User: An arginine on a helix of Acinetobacter TnpB, an IS66 family insertion sequence element accessory protein, sits in the site this antibody Fv is modelled against. How does the Fv meet it?

Target: MIRIDEIWLSTQPMDMRAGMDTAMAQVVRAFGYIKPHCAYLFCNKRGHRMKVLVHDGLGIWLCARRLEQGKFHWA

Starting Fv: VH: EVQLVESGGGLVQPGRSLRLSCTASGFNLGDYFMSWVRQAPGKGLEWVAEIFTDDGITHTEYAESVKGRFTISRDDSKSIVYLQMNSLRTEDTALYYCTRITFAKTPKTNPYGLYMDVWGKGTTVTVSS VL: DIQMTQSPSSVSASVGDRVTITCRASQSGNGVVNWYQQKPGKAPKLLIYATDNLQSGVPSRFSGSGSGTDFTLTISSLQPEDFASYFCQQFSPNSVTFGGGTKVEME

Modelled complex:
Amino acid sequence: MIRIDEIWLSTQPMDMRAGMDTAMAQVVRAFGYIKPHCAYLFCNKRGHRMKVLVHDGLGIWLCARRLEQGKFHWA
Amino acid sequence: EVQLVESGGGLVQPGRSLRLSCTASGFNLGDYFMSWVRQAPGKGLEWVAEIFTDDGITHTEYAESVKGRFTISRDDSKSIVYLQMNSLRTEDTALYYCTRITFAKTPKTNPYGLYMDVWGKGTTVTVSS
Amino acid sequence: DIQMTQSPSSVSASVGDRVTITCRASQSGNGVVNWYQQKPGKAPKLLIYATDNLQSGVPSRFSGSGSGTDFTLTISSLQPEDFASYFCQQFSPNSVTFGGGTKVEME
């Protein structure tokens, strides 16, 4: 369960570059397709960054998580 | 117009080094996976190496036959991809192609494509004593 | 390591013939293949991507099919410009593999 105590909204627009396309390309490289209602999990070699790409049927979500201490236990 | 032009090929003796260059034009090099593919005389295609950037971090992969001897790199400001080839062997003799790997949504339902859509004309490397 | 076995290695055919080229992977990679055409002295050219999607500008006589480890390129009615070598290719997480190639030559 993710605990969220506050939500902060920036009023400044952000440049949304194609980091999404790189993650989608890695999914296609590994699995050939990005299937609706599927999640695809990645971890870096050092074990301190992970990404989750989710196709929800309408579009693509990309979540990135970095550990400031420790490592993900990755199979 | 999108182009890849390879250079730096030549005749070298076994054990020597050579650096290939691939000059890209008509697109932003940093937005794509880039690759080297080679073809020995009269033979098929063999992938050599690839490079891409994710979150500002550069990633590379190599064919087992060249791992530890070849290094792929790039200079985005000059739009050049390099292949540093060390400890060359006679079996490295080939025409070396630079390729761009494109990710795109296809016109058919649901599939996404990953494919080599741009190829240079190649640069010849001959390793012979 | 995935091995891609293409067959036949060569075929002699006449204009108008139906030509079928097969590509077999030693294990499932990413489950799709791309097909490339290479004419003598030229760089390869993409024909088909993700198994069955025709690249823009490629004639409709070319088609692709397959799944898992078995894939097929078909030329429904061979034309003079189709005499060339054809390669299948597959991505995997750490590698890229090409088939050995099929040379289609005039009878």

Expert: That arginine, target R29, forms a salt bridge with VH E50, lies against VH F91's counterpart loop, CDR-L3, at VL F91, and hydrogen bonds to the backbone of VL S92 and VL S95. All structures and binding outcomes here come from computation, with no experiment behind them. Numbering is sequential along each chain, and residues without a VH or VL label are the target's. Each mutant is compared with the template, the best design so far.

User: What does VH D54->E do?

Expert: It gives a predicted loss. In CDR-H2, the aspartate rests against T22 and forms a salt bridge with K51. Glutamate keeps the charge and reaches farther, but this mutant cannot be placed reliably, so its contacts offer no explanation.

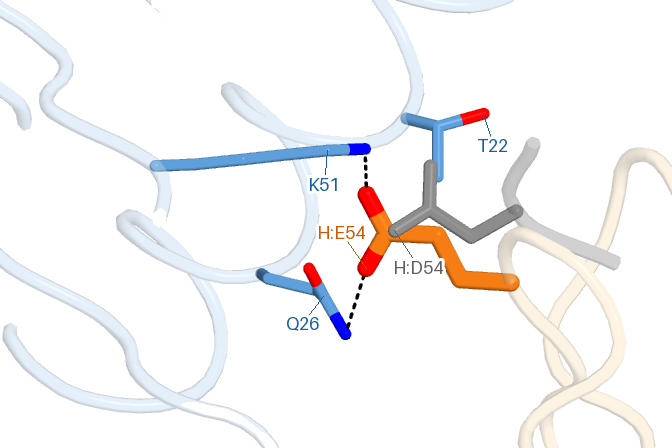
VH D54->E is shown with the old side chain in gray, the new one in orange, and target T22, Q26 and K51 in blue. Each close-up shows one of several predicted models, with close polar atoms joined by dashes; the text counts only contacts that most of the models share.

User: And VH D54->Y?

Expert: This is also a predicted loss. Tyrosine is bulky and neutral, so it cannot keep the salt bridge to K51, but its placement is too uncertain to establish a cause.

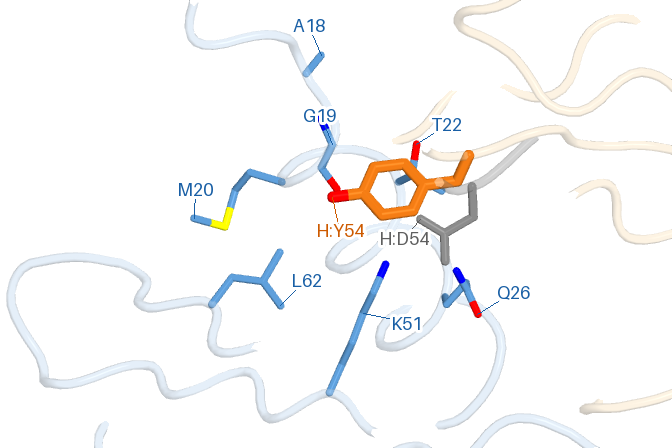
VH D54->Y is laid onto the template's pose, near target G19, T22, Q26 and K51.

User: How does VH F103->Y fare?

Expert: The prediction is a loss. This CDR-H3 phenylalanine covers M24, A25 and V28, a nonpolar patch of helix. A hydroxyl could be costly to bury there, though that remains a guess without a dependable structure of the mutant.

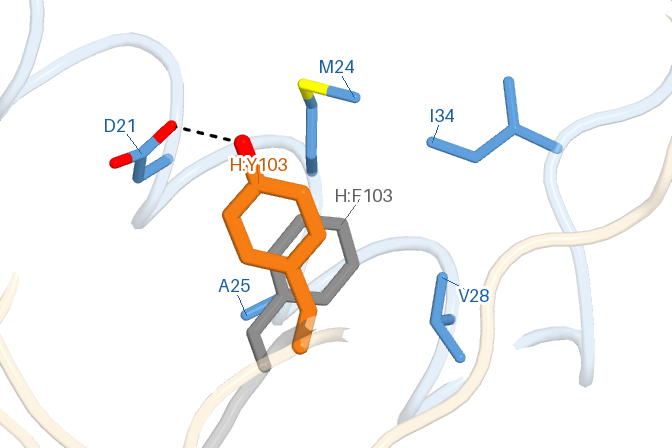
VH F103->Y is shown beside target M24, A25 and V28.

User: What about VH F52->T + VL V96->E?

Expert: Predicted binding is about the same. In CDR-H2, the ring lies against T22 and Q26, whereas threonine only grazes T22. In CDR-L3, glutamate turns a faint contact with R29 into a salt bridge. VH F33 and VH D54 also reach D21, the latter bringing like charges together. Benefits and costs may cancel, but neither mutation is tested alone.

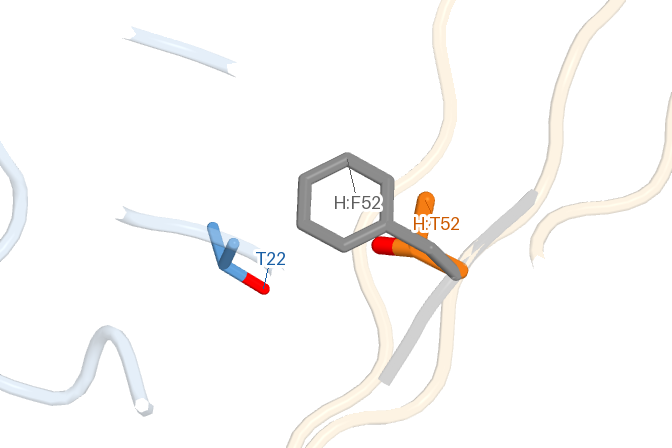
VH F52->T is shown by target T22, with the old binder laid onto the new pose.

User: What happens with VH E50->D?

Expert: There is no clear predicted change. The shorter acid in CDR-H2 still forms the salt bridge with R29, which suggests that either length can serve.

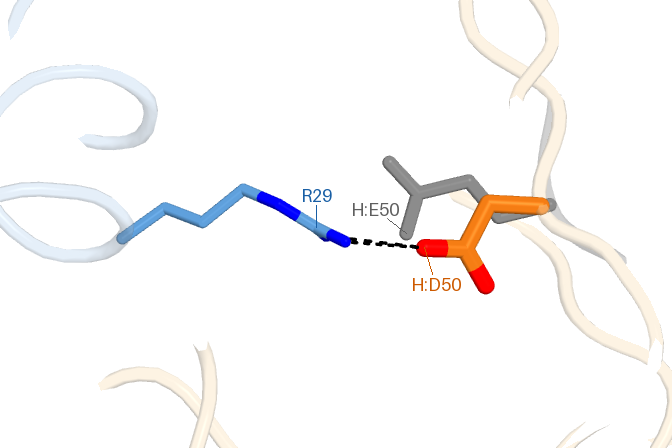
VH E50->D is shown with target R29.

User: And VL P93->Y?

Expert: It comes out level in the prediction. The CDR-L3 proline brushes R29 and A30, while tyrosine settles against Q12 in a target loop. That new contact brings no evident advantage.

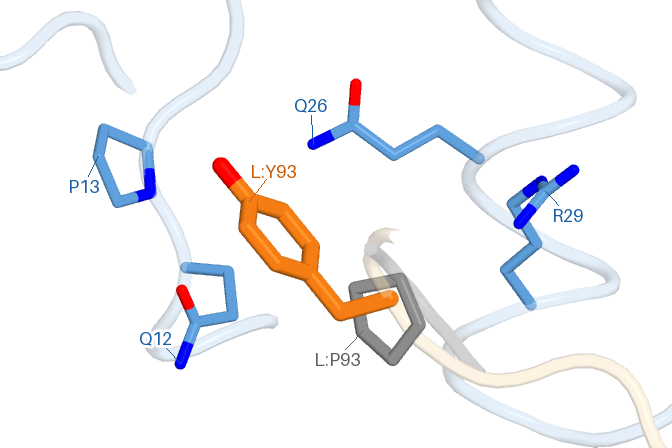
VL P93->Y is shown near target Q12 and R29, with the old binder laid onto the new pose.

User: What does VL N30->Y do?

Expert: Predicted binding holds steady. The CDR-L1 asparagine hydrogen bonds to the backbone of V28 and R29, lies along A30, F31 and G32, and pairs backbones with G32. Tyrosine bonds to the backbone of R29 and A30 and still covers F31 and G32, while VH D54 gains a hydrogen bond to Q26. One way of holding the helix end seems as good as the other.

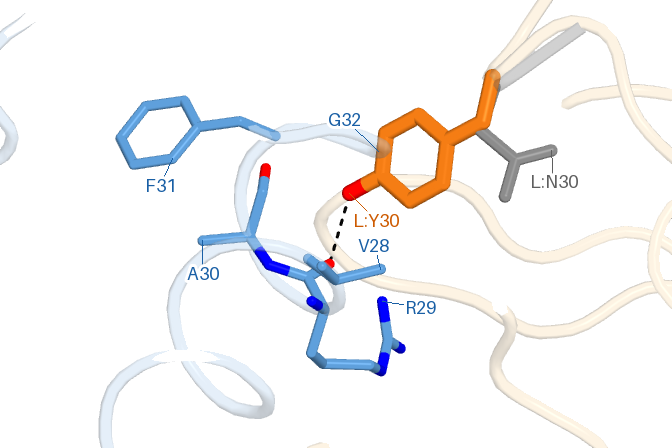
VL N30->Y is shown along target V28 to G32, with the old binder laid onto the new pose.

User: How about VL S92->E?

Expert: Neither a gain nor a loss is predicted. This CDR-L3 position bonds to R29 through its backbone, which glutamate does just as serine does. The added charge forms no salt bridge with the arginine.

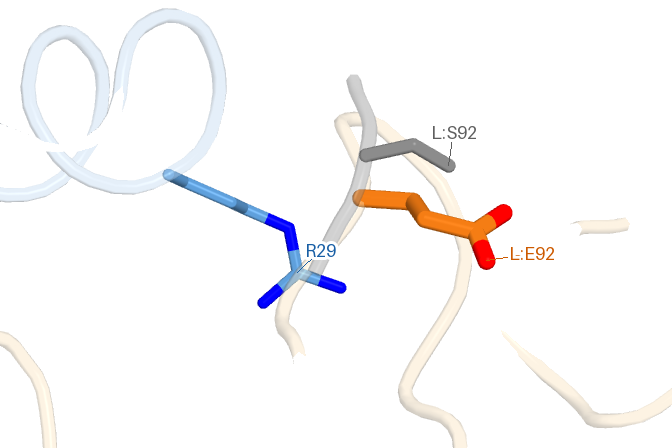
VL S92->E is shown next to target R29.

User: And VL V32->W?

Expert: The predicted effect is neutral, so the starting design is still the template. Valine and tryptophan both sit against G32 and Y33, and the larger ring finds no new partner from this CDR-L1 position.

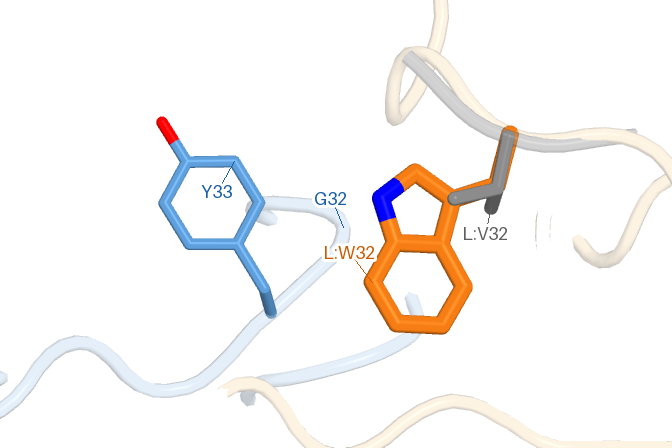
VL V32->W is shown against target G32 and Y33.

User: What does VH P111->A do?

Expert: It brings a large predicted gain and becomes the template. The CDR-H3 proline scarcely reaches Y33, whereas alanine nestles against Y33 and K35, and VL A50 now meets Y33 too. Proline's ring restricts the backbone, so removing it plausibly lets CDR-H3 fit more closely along this target loop.

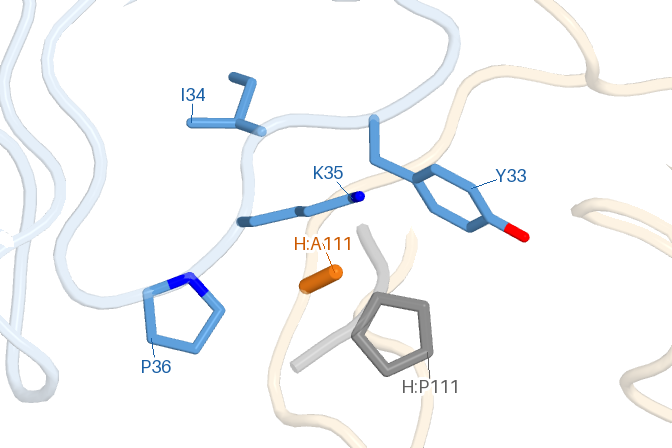
VH P111->A is shown by target Y33 to P36, with the old binder laid onto the new pose.

User: How does VH I57->W fare?

Expert: A large loss is predicted, and the template stays. The CDR-H2 isoleucine leans on R17. Tryptophan instead touches D15, A18, T22 and Q26, while VH F52 and VH F103 lose the contact they have with D21 in the template. The bulky ring probably makes room for itself at its neighbors' expense.

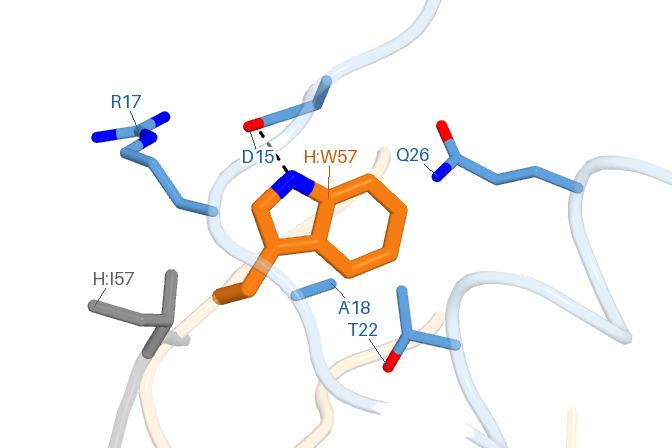
VH I57->W is shown among target D15, R17, A18, T22 and Q26.

User: What about VH Y112->I?

Expert: That is a predicted gain, and it is carried forward. The CDR-H3 tyrosine contacts M24, I34, H55 and I60 and makes a backbone-to-backbone hydrogen bond with I34. Isoleucine keeps that bond and the nonpolar partners, though H55 drops out in this comparison. A compact aliphatic side chain may fit this hydrophobic cluster better than a long ring with a polar tip.

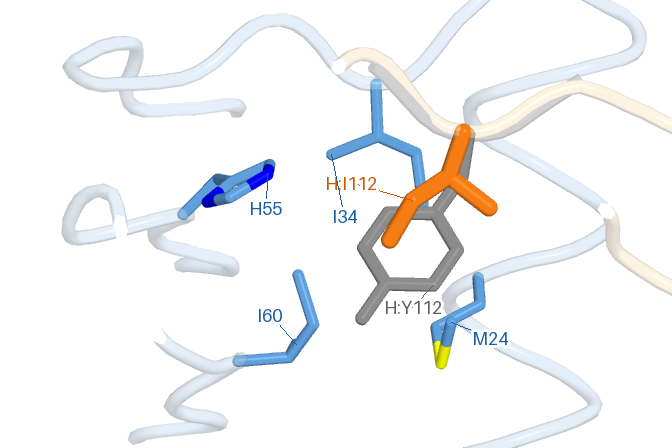
VH Y112->I is shown with target M24, I34, H55 and I60.

User: What happens with VH D54->E + VH A104->G?

Expert: Together they yield a predicted gain and form the new template. By now VH D54 hydrogen bonds to the backbone of G19 and T22 and to the T22 side chain, rather than pairing with K51. Glutamate keeps the side-chain bond and reaches the backbone of M20, D21 and T22, despite the like charge on D21. These residues begin a helix, where exposed amide groups generally welcome a carboxylate.

In CDR-H3, neither VH A104 nor its glycine replacement holds a steady target contact, though glycine could alter the loop's flexibility. VH D54->E alone is a predicted loss in the starting design, so the difference may lie in the changed surroundings, the glycine, or both.

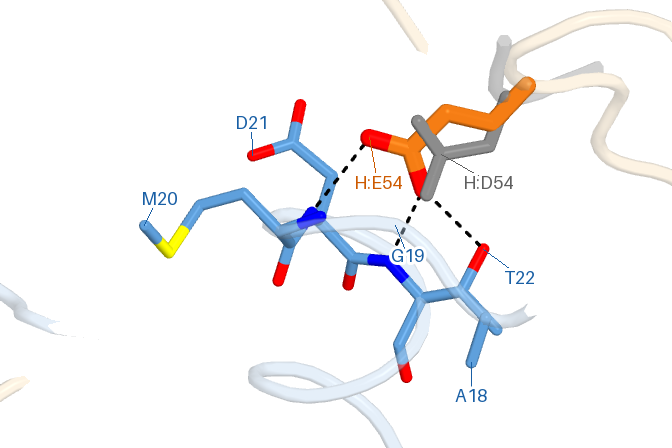
VH D54->E is shown beside target G19, M20, D21 and T22.

User: And VH T109->V + VL V32->Y?

Expert: The pair produces a predicted loss. The CDR-H3 residue only skims P36 before and after, and the CDR-L1 residue stays on G32 and Y33. Elsewhere, VH I112 loses a contact with H55 that the template shows in this comparison, and VL N30 trades its bond to the R29 backbone for one with G32. These shifts may matter, but neither mutation can be singled out.

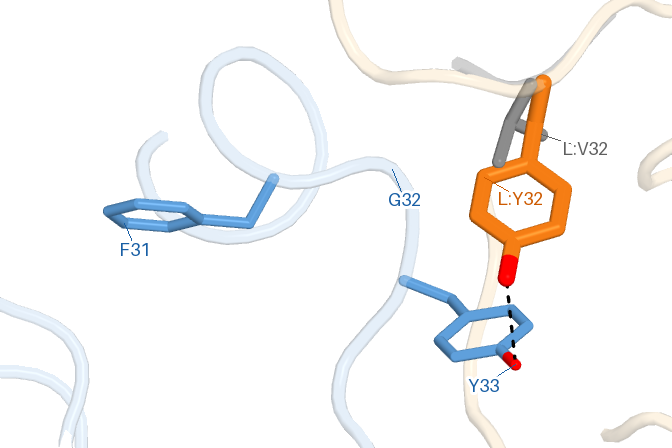
VL V32->Y is shown near target F31, G32 and Y33.

User: What does VH G113->V do?

Expert: It leaves predicted binding essentially unchanged. The CDR-H3 glycine lightly touches V28 and Y33. Valine sits more firmly on Y33, and VH L114 picks up A25, but the added contact brings no clear benefit.

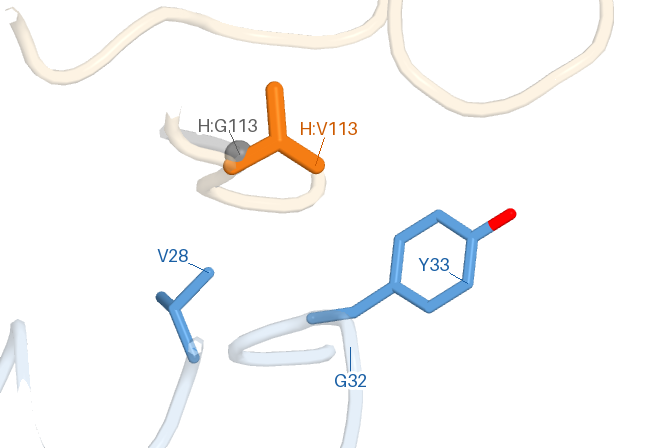
VH G113->V is shown with target V28, G32 and Y33.

User: How about VH I57->L + VH G113->P?

Expert: This mutant is predicted to match the template. Leucine rests on R17 as isoleucine does. Proline, like glycine, only grazes V28 and Y33, and it also brushes G32, while VH L114 again reaches A25. The similar contacts fit the similar outcome, and neither mutation is kept.

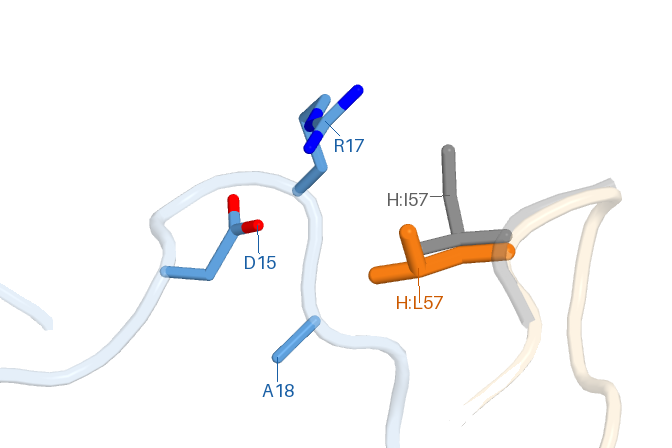
VH I57->L is shown by target D15, R17 and A18.

User: Which design is best overall?

Expert: The one carrying VH D54->E + VH A104->G + VH P111->A + VH Y112->I. It shows a large predicted gain over the start, and its interface is modelled with confidence.

Final Fv: VH: EVQLVESGGGLVQPGRSLRLSCTASGFNLGDYFMSWVRQAPGKGLEWVAEIFTEDGITHTEYAESVKGRFTISRDDSKSIVYLQMNSLRTEDTALYYCTRITFGKTPKTNAIGLYMDVWGKGTTVTVSS VL: DIQMTQSPSSVSASVGDRVTITCRASQSGNGVVNWYQQKPGKAPKLLIYATDNLQSGVPSRFSGSGSGTDFTLTISSLQPEDFASYFCQQFSPNSVTFGGGTKVEME

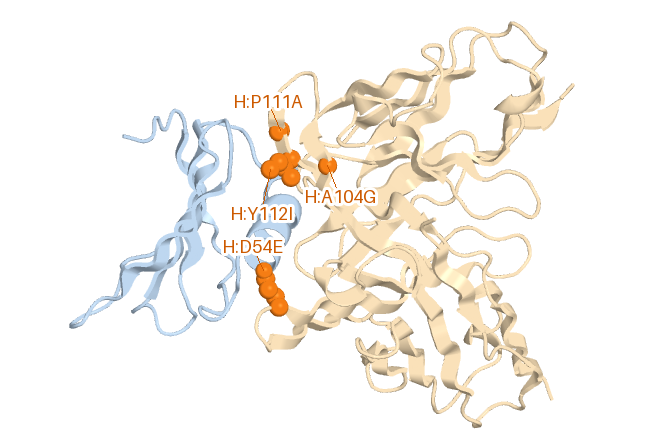
The final complex has the target in pale blue and the binder in pale orange, with side chains that differ from the start as orange spheres.

User: What does this target want from a binder?

Expert: The predictions favor a CDR-H3 that lies close along Y33 and I34, with small VH A111 in place of proline and aliphatic VH I112 among M24, I34, H55 and I60. Nonpolar VH F103 and VH L114 cover the helix face, with aromatic VH F33 and VH F52 beside D21. In CDR-H2, VH E54 bonds to the start of the helix, a choice supported only alongside VH G104 in the revised CDR-H3, and a medium aliphatic residue such as VH I57 suits R17.

R29 is held by an acid of either length at VH position 50, the ring of VL F91 and the CDR-L3 backbone, while VL N30 bonds to the end of the helix. The predictions argue against tryptophan at VH position 57, the pair VH T109->V + VL V32->Y and, at least in the starting design, tyrosine at VH positions 54 and 103. No mutant that introduces a larger aromatic side chain gives a predicted gain, so close fit appears to matter more here than bulk.